# Designing an antibody Fv against glyoxalase I

The target is glyoxalase I from Gammaproteobacteria: MKTSDPQENAVKKLLSELEVELRRQNLWESAPPSSHQLSSTEPFCVDTLSLPQWLQWIFIPRIKAIMDGGGVLPSNCEIAPYAEQVLPEVPEYTDRVQNLIEKIDTKLS

The starting Fv, numbered sequentially along each chain, is: VH: QVQLVQSGAEVKKPGASVKLSCKASGYTFTFRSANWVRQAPGQGLEWIGRINFYTGITSYAQKFQGRATLTADESTSTAYMELSSLRSEDTAVYFCARPKREKNEPLKEYWGQGTLVTVSS VL: DIQMTQSPSSLSASVGDRVTITCRASQSFFSVVNWYQQKPGKAPKLLIYAASRLASGVPSRFSGSGSGTDFTLTISSLQPEDFATYYCQQIGNKPYTFGQGTKVEIK

Modelled complex:
């Protein structure tokens, strides 16, 4: 009988909440960035992607793929400091994305 | 105009504690976090820790783990740092720094004026 | 902890000189680097964030570059107000460590 990993369950929930919040804030795109943008070797693809794009098209799919393949989740996830620098403060929305990122970092530390 | 105002200079004996404050002027409290950084006389910058105002999540440099306590009061937009078991090597200017990212603007980072803490017998 | 090592520790330069300061991380990862300027008796001032982005109000003569473990701050034409100490800081891994600083002095 297969038992659920509490860390993976928490991460799955947080990634789902993050997607919902990004959609709510109109930060979730229907079409992917170009293959050139997605091929950046810079941290967070800072040269080609916004942080919401990096979350949608790189981070979330990668973490899901690791969990689906039974791999080891990363242990040094530190998105929150960068997110604070680049996520605009819009009174009704930006704190929720930032707070979810803080929680994800905690679970992947 | 937004300013971070820190509490006044402190003189302490070894073994004592100090609690410093850092308040954003007015009621502009859209800051999400505060970082604390210190600088001993003639020395470089040293990161102490960070607190998120909404989640209360804190992180510390290992050197300060167990001695430093970061807290925040969201309602007054004030960050606090308490440092216990003070030693002479804790003599430094203590700064708070708080980032703010306005829509369509480059990052602006606000720094308090610094608080000198002197630890001497 | 990730250690940030700046090079050089100090330098003397003339107005108009091109100045390059390097910062090397002890480990490769998602290191995102800030650069700060500090003058005596003052709080640090953010110059560069996210390795290469100019902070609000910073002149375009300042630029940042780098990735992996190696990061560079460049001042294309040094001005009198640029004589200061410069610090890098990584914010990719806790604790968010600073480099030891680079003092830029008038020659």
């Amino acid at each position: 009988m297969k038992t659920s990993d509490p860390q993976e369950n928490a991460v799955k929930k947080l990634l789902s909440e993050l997607e919902v919040e990004l959609r709510r804030q109109n930060l979730w795109e229907s079409a992917p960035p170009s293959s050139h943008q997605l091929s950046s070797t810079e941290p967070f693809c800072v040269d080609t992607l916004s942080l919401p794009q990096w979350l949608q098209w790189i981070f979330i799919p990668r973490i899901k793929a690791i969990m689906d393949g039974g791999g080891v989740l990363p242990s040094n996830c530190e998105i929150a400091p960068y997110a604070e620098q680049v996520l605009p403060e819009v009174p009704e929305y930006t704190d929720r994305v930032q707070n979810l990122i803080e929680k994800i970092d905690t679970k992947l530390s | 105009q937004v300013q971070l105002v820190q509490s006044g200079a402190e003189v302490k004996k070894p073994g004592a504690s100090v609690k410093l404050s850092c308040k954003a002027s007015g009621y502009t409290f859209t800051f999400r976090s505060a970082n604390w950084v210190r600088q001993a006389p003639g020395q470089g910058l040293e990161w102490i820790g960070r607190i998120n105002f909404y989640t209360g999540i804190t992180s510390y440099a290992q050197k300060f783990q167990g001695r430093a306590t970061l807290t925040a009061d969201e309602s007054t937009s004030t960050a606090y740092m308490e440092l216990s078991s003070l030693r002479s090597e804790d003599t430094a200017v203590y700064f708070c720094a708080r980032p703010k990212r306005e829509k369509n603007e480059p990052l602006k980072e606000y720094w308090g004026q610094g608080t000198l803490v002197t630890v001497s017998s | 902890d990730i250690q940030m090592t700046q090079s050089p520790s100090s330098l003397s330069a003339s107005v108009g000189d091109r100045v390059t300061i390097t910062c090397r991380a002890s480990q490769s990862f998602f290191s995102v680097v800030n650069w700060y300027q500090q003058k005596p008796g003052k709080a640090p001032k953010l110059l560069i964030y996210a390795a290469s982005r100019l902070a609000s109000g910073v002149p375009s003569r300042f630029s940042g570059s780098g990735s992996g473990t190696d990061f560079t701050l460049t001042i294309s034409s040094l001005q009198p107000e640029d004589f200061a100490t410069y610090y890098c800081q990584q914010i990719g891994n806790k604790p968010y460590t600073f480099g030891q600083g680079t003092k830029v002095e008038i020659k």

All structures and binding effects here are computational predictions, with no experimental measurement behind them.

## Heavy-chain Y54L

We begin with heavy-chain Y54L in CDR-H2, which leaves predicted binding about the same. The tyrosine lies against target D95 and hydrogen-bonds to it, whereas leucine only grazes D95 and N99. Neither the ring nor its hydrogen bond seems essential, and we stay with the starting design as the parent sequence.

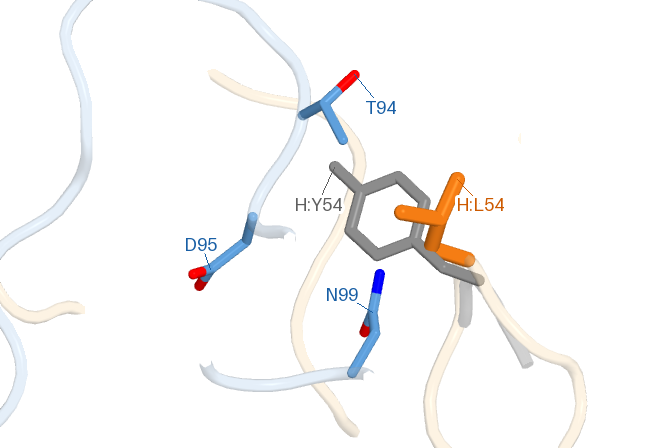
Heavy-chain Y54L is shown near target T94, D95 and N99, with the old side chain gray, the new one orange and target residues blue. Throughout, dashed lines are the polar contacts of just the one model drawn; some don't hold up in repeat predictions, and the text doesn't count them.

## Heavy-chain T55H

Next door, heavy-chain T55H also makes little difference to predicted affinity. Threonine rests against target N99, and histidine keeps that contact while adding a hydrogen bond. Elsewhere, light-chain F29 and F30 gain contacts and heavy-chain R101 loses touch with target L87. The added bonding brings no net benefit, so threonine stays.

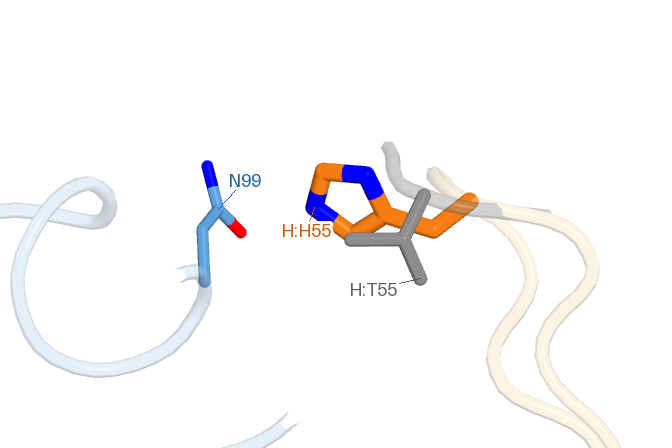
Heavy-chain T55H is shown beside target N99.

## Heavy-chain Y54E and light-chain A50G

Together, heavy-chain Y54E and light-chain A50G are predicted to improve binding. The glutamate gives up tyrosine's contact with target D95 and hydrogen-bonds to N99, whose amide can donate to a carboxylate. In CDR-L2, glycine only brushes target Y82, which alanine sat against.

Farther away, heavy-chain K103 gains hydrogen bonds to the backbone of the target's V90–E92 loop, while heavy-chain R101 loses some contacts. We cannot divide the credit between the mutations, and both enter the parent sequence.

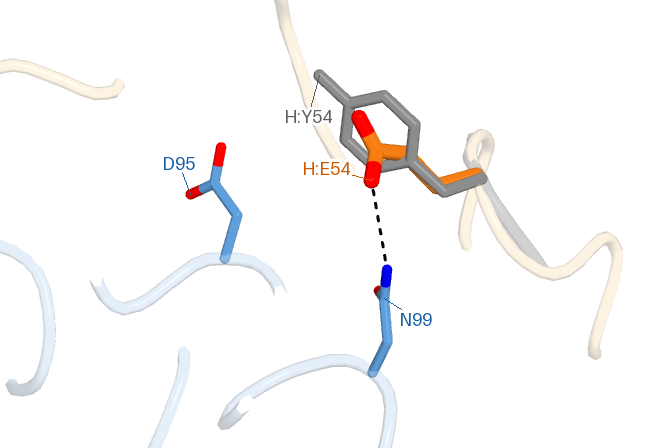
Heavy-chain Y54E is shown with target D95 and N99.

## Heavy-chain I57L

With heavy-chain I57L in CDR-H2, predicted affinity falls. Isoleucine lies across target E102 and K103 on a helix, but leucine reaches only E102. Heavy-chain K103 also loses its hydrogen bonds to the target loop. The two side chains are equal in size, so the position of the branch probably matters, and we keep isoleucine.

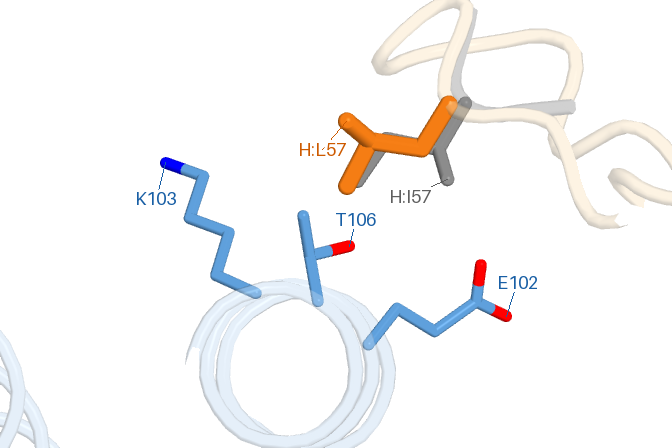
Heavy-chain I57L is shown with target E102, K103 and T106.

## Light-chain N93L

In CDR-L3, light-chain N93L is disfavored by the calculation. Asparagine hydrogen-bonds to the backbone of target N76, while leucine can only lean against that residue. Light-chain F30 also loses contact with target C77. A nonpolar group may be a poor neighbor for this loop's backbone, and the mutation is dropped.

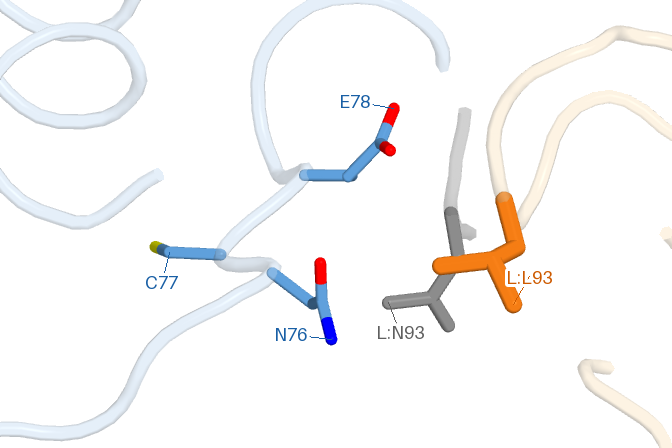
Light-chain N93L is shown beside target N76, C77 and E78.

## Heavy-chain N104W/light-chain Y49N

The combination of heavy-chain N104W and light-chain Y49N is predicted to impair binding severely. In the parent sequence, the CDR-H3 asparagine touches target P91 and makes a main-chain hydrogen bond with P88. The framework tyrosine covers target Q85 and hydrogen-bonds to E89.

The mutant cannot be placed reliably on the target, so we have no new contacts to interpret. Tryptophan's bulk, the missing tyrosine or both could be responsible, and neither mutation is kept.

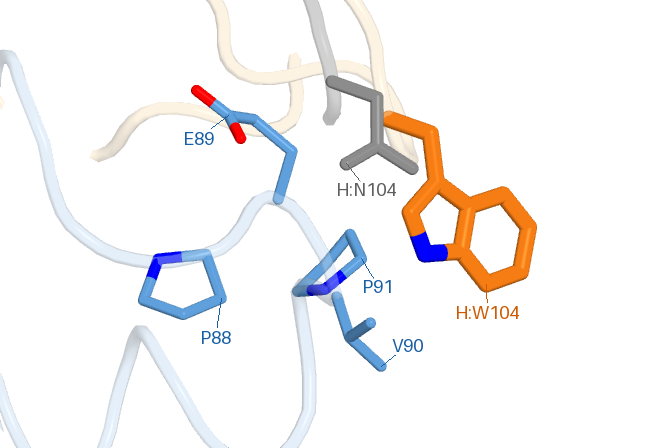
Heavy-chain N104W is shown with target P88, E89, V90 and P91.

## Light-chain Y96R

Light-chain Y96R, in CDR-L3, is predicted to bind about as well as the parent sequence. Tyrosine hydrogen-bonds to target E78 and contacts both E78 and P81. Arginine keeps only the P81 contact and forms no salt bridge with the nearby glutamate. The tyrosine's bond appears dispensable, but the parent sequence is unchanged.

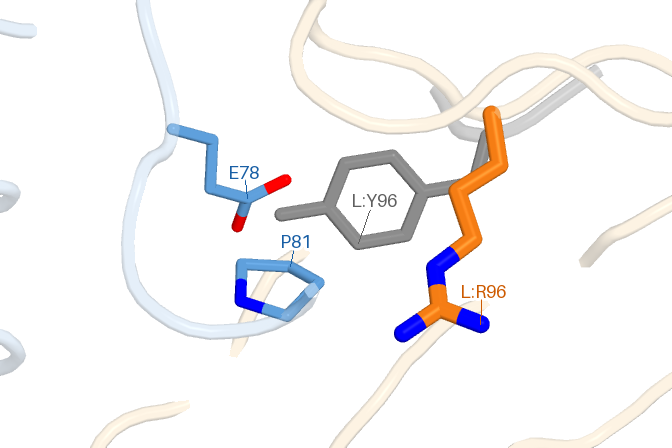
Light-chain Y96R is shown with target E78 and P81.

## Light-chain Y49E

On its own, light-chain Y49E makes predicted affinity fall sharply, and again no trustworthy arrangement of the complex emerges. It removes the ring from target Q85 and puts an acid where the tyrosine bonded to E89. Repulsion may contribute, but the design with neutral asparagine here also fared very poorly. The simplest inference is that the tyrosine itself matters, and it stays.

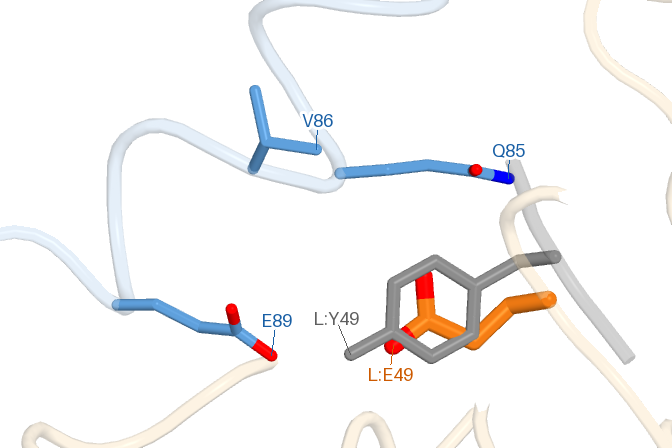
Light-chain Y49E is shown with target Q85, V86 and E89.

## Light-chain I91L

Light-chain I91L in CDR-L3 is predicted to diminish binding. Both isomers sit against target P81, so the local contacts do not explain the result. At a distance, heavy-chain K103 lets go of the target's V90–E92 loop, which could reflect a small shift in how the Fv sits. We retain isoleucine.

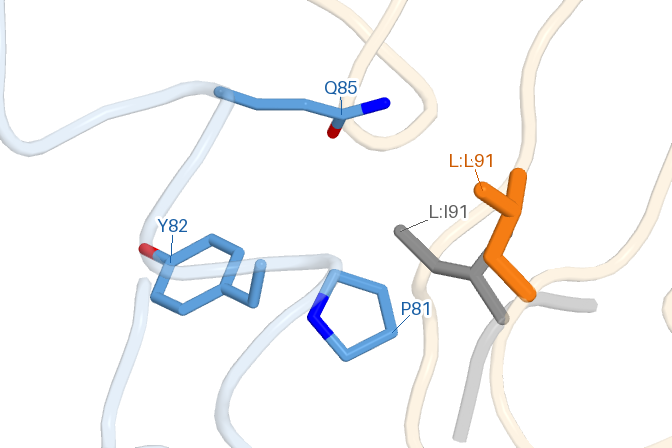
Light-chain I91L is shown with target P81, Y82 and Q85.

## Heavy-chain N52H

Back in CDR-H2, heavy-chain N52H is predicted to boost binding. Asparagine touches target E102 and hydrogen-bonds to it. Histidine loses that bond but spans both N99 and E102, suggesting that a flat ring fits this helix face well.

Heavy-chain R32 also gains a salt bridge to target E89, and heavy-chain E54 settles against N99. Heavy-chain K103 loses its hold on the loop, so that loss is not always accompanied by a worse prediction. Histidine joins the parent sequence.

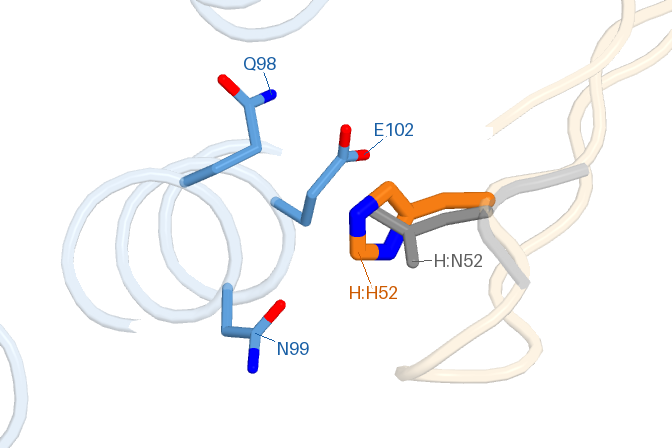
Heavy-chain N52H is shown with target Q98, N99 and E102.

## Heavy-chain R101Q

Predicted affinity holds roughly steady with heavy-chain R101Q in CDR-H3. Arginine forms a salt bridge with target E89 and hydrogen-bonds to the backbone of E84. Glutamine keeps the backbone bond, adds one to the E84 side chain and touches P88. Target E89 loses heavy-chain R32 as well, but pairs with light-chain Y49 and R53 instead. This exchange of partners may explain the tie, and arginine remains.

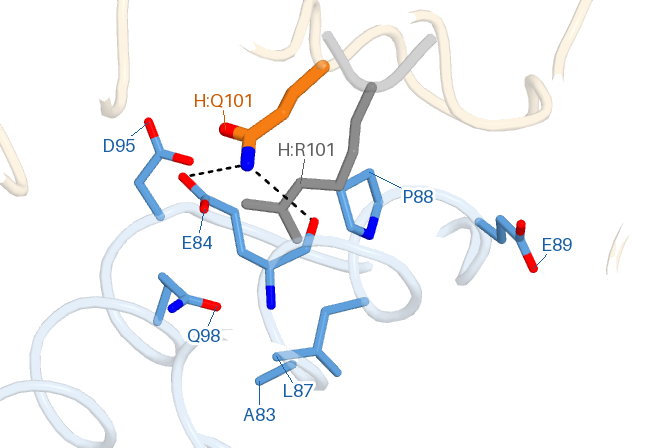
Heavy-chain R101Q is shown with target A83, E84, L87, P88, E89, D95 and Q98.

## Heavy-chain P99N/light-chain G50R

The design carrying heavy-chain P99N and light-chain G50R is predicted to bind more weakly. The CDR-H3 proline rests against target E84, which asparagine hardly reaches. In CDR-L2, arginine goes well beyond glycine's faint contacts, lying along target Q85 and V86 and forming a salt bridge with E89.

Meanwhile, heavy-chain R32 loses its own bridge to E89, and light-chain V32 separates from target F44. We cannot assign the decline to either mutation alone, and both are set aside.

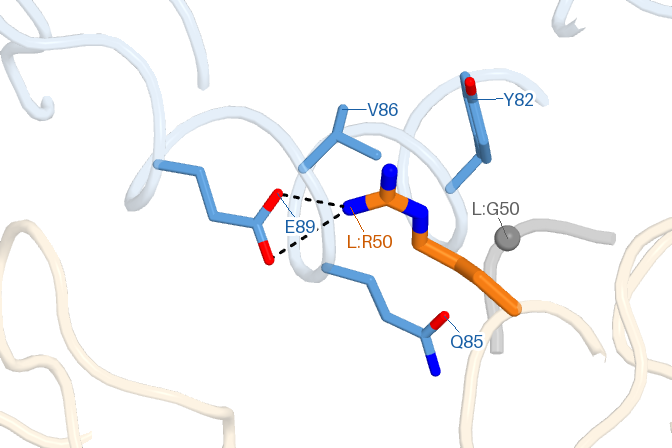
Light-chain G50R is shown with target Y82, Q85, V86 and E89.

## Heavy-chain P99R

The calculation disfavors heavy-chain P99R as a single mutation. Where proline simply touches target E84, arginine makes a salt bridge with it and also contacts Q85, so the contacts alone would suggest a gain. Both designs that replace this proline do worse, which hints that its compact, rigid ring helps shape CDR-H3. Proline stays.

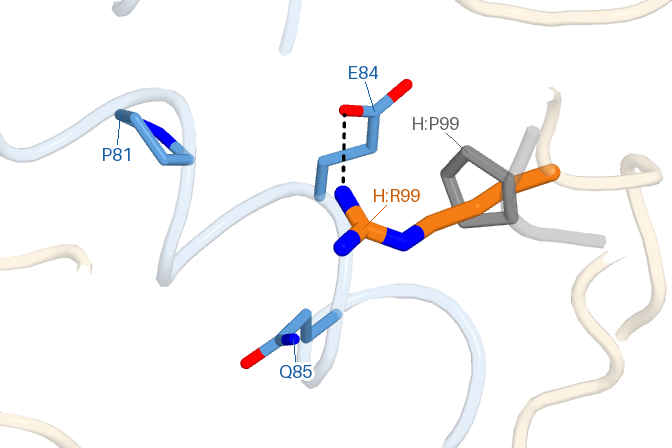
Heavy-chain P99R is shown with target P81, E84 and Q85.

## Light-chain Y96Q

With light-chain Y96Q, the Fv is predicted to bind more tightly. Glutamine gives up tyrosine's hydrogen bond to target E78 and only skims E78 and P81. However, heavy-chain R50 now meets target A80 and P81, and heavy-chain I57 reaches T106. Heavy-chain H52 and E54 loosen against target N99, and heavy-chain R32 loses its bridge to E89.

The smaller side chain may let the heavy chain settle closer around P81, room that the long arginine tried earlier might not provide. We carry glutamine forward.

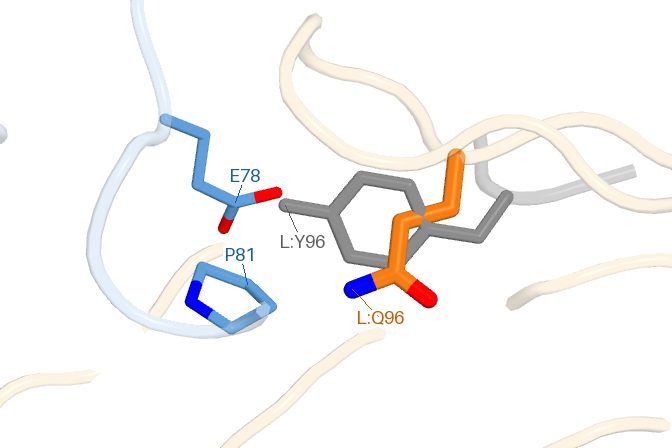
Light-chain Y96Q is shown with target E78 and P81.

## Heavy-chain H52K

Heavy-chain H52K is predicted to impair binding. Like histidine, lysine touches target E102, but it forms no salt bridge there despite its charge. Its heavy-chain neighbors also suffer, with T55 losing target N99 and I57 losing target K103. The ring may seat CDR-H2 better than a flexible chain does, and we keep histidine.

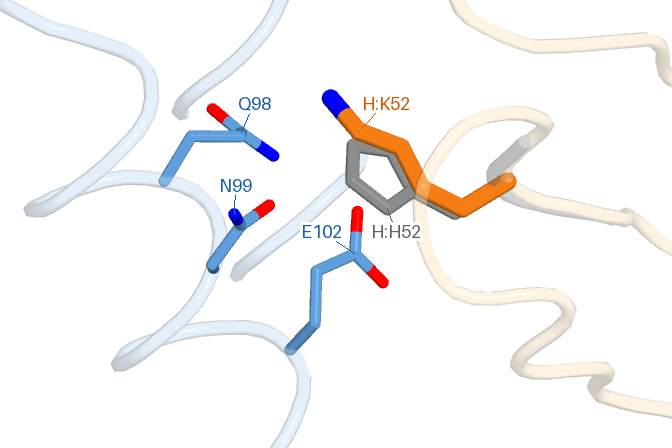
Heavy-chain H52K is shown with target Q98, N99 and E102.

## Light-chain F30V/I91V

Predicted affinity falls with light-chain F30V/I91V. In CDR-L1, phenylalanine reaches target F44, W54 and C77, while valine touches only F44. At light-chain position 91, valine preserves isoleucine's contacts with target P81 and Y82. Reduced coverage of the hydrophobic patch is a plausible cause, although neither mutation is tested alone. Both are discarded.

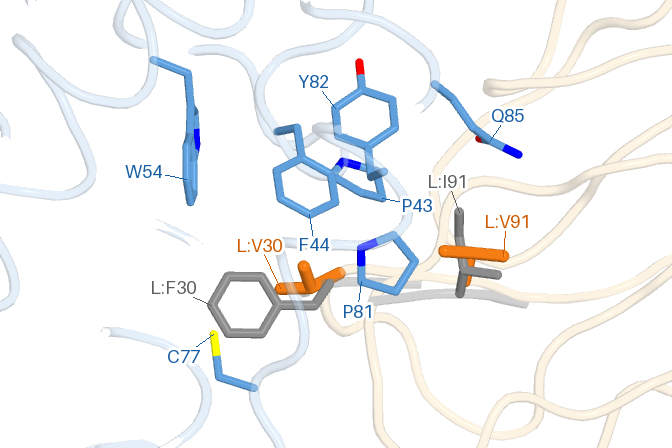
Light-chain F30V/I91V is shown with target P43, F44, W54, C77, P81, Y82 and Q85.

## Heavy-chain S33D

In CDR-H1, heavy-chain S33D is predicted to diminish binding. Serine's hydroxyl hydrogen-bonds to target E84, whereas aspartate presses a negative charge against that glutamate. Heavy-chain P99 also loses its E84 contact, although heavy-chain R32 gains one. Trading a hydrogen bond for repulsion is the likely cost, so serine stays.

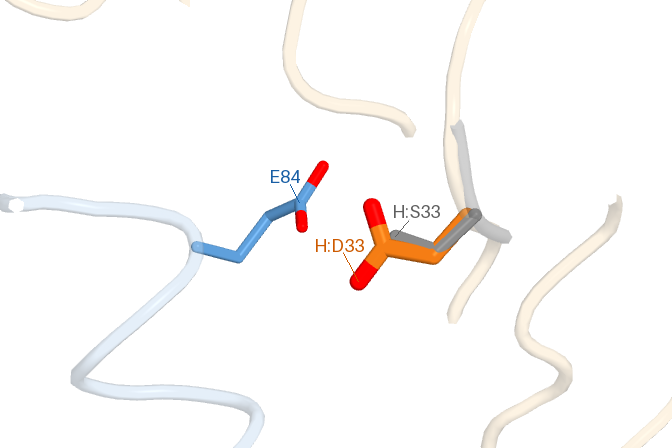
Heavy-chain S33D is shown beside target E84.

## Light-chain N93D

Light-chain N93D has no clear effect on predicted binding. In this parent sequence, asparagine makes only glancing contact with target N76 and E78, and aspartate just brushes N76. Light-chain F29 and F30 lose contact with target R62 and W54, respectively, without an evident penalty. Given the earlier leucine result, this position may prefer a small polar residue. We keep asparagine.

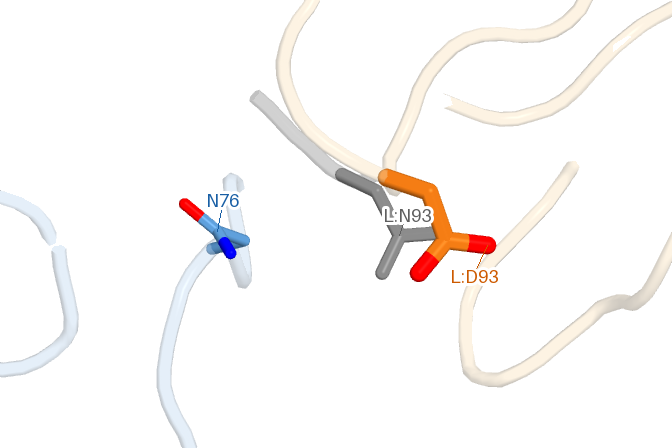
Light-chain N93D is shown beside target N76.

## Heavy-chain N52H/Y54E and light-chain A50G/Y96Q

The best design overall combines heavy-chain N52H/Y54E with light-chain A50G/Y96Q. It is predicted to bind far more tightly than the starting Fv, and its interface is modelled with confidence.

Its sequence is: VH: QVQLVQSGAEVKKPGASVKLSCKASGYTFTFRSANWVRQAPGQGLEWIGRIHFETGITSYAQKFQGRATLTADESTSTAYMELSSLRSEDTAVYFCARPKREKNEPLKEYWGQGTLVTVSS VL: DIQMTQSPSSLSASVGDRVTITCRASQSFFSVVNWYQQKPGKAPKLLIYGASRLASGVPSRFSGSGSGTDFTLTISSLQPEDFATYYCQQIGNKPQTFGQGTKVEIK

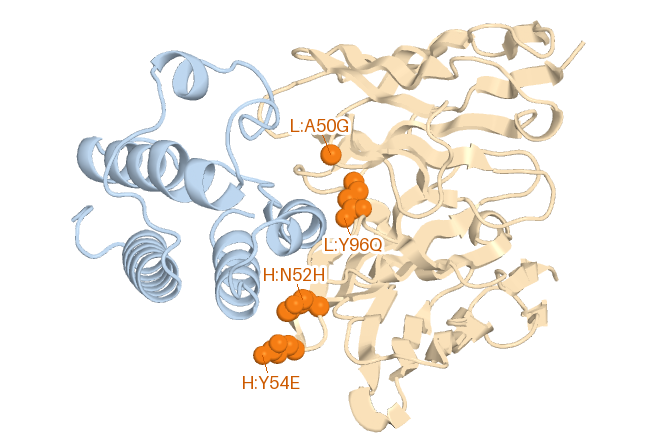
The final complex is shown with the target pale blue, the binder pale orange and the side chains that differ from the start as orange spheres.

So what does this target want? Along its helix from A80 to E89, the predictions favor close fit and compatible polar groups. Target E84 takes a hydrogen bond from heavy-chain S33 and a salt bridge from heavy-chain R50, with the rigid heavy-chain P99 alongside. Target Q85 is covered by the ring of light-chain Y49, whose replacement accompanies the largest predicted losses. Near target P81 and Y82, the calculation prefers isoleucine at light-chain 91 and a modest-sized glutamine at light-chain 96.

On the target helix from D95 to T106, the predictions favor histidine at heavy-chain 52 and isoleucine at heavy-chain 57. Glutamate at heavy-chain 54 bonds to target N99, though its benefit is seen only together with glycine at light-chain 50. Across the interface, the aromatic light-chain F30 appears to suit target F44, W54 and C77, and a small polar residue at light-chain 93 suits the N76 loop.

The predictions argue against placing an acid next to target E84, removing light-chain Y49 or swapping either interface isoleucine at heavy-chain 57 and light-chain 91 for leucine. Nor does this acidic surface simply reward positive charge, since no design that introduces arginine or lysine improves predicted binding. Here, the calculation seems to favor side chains that fit their site and leave their neighbors well seated.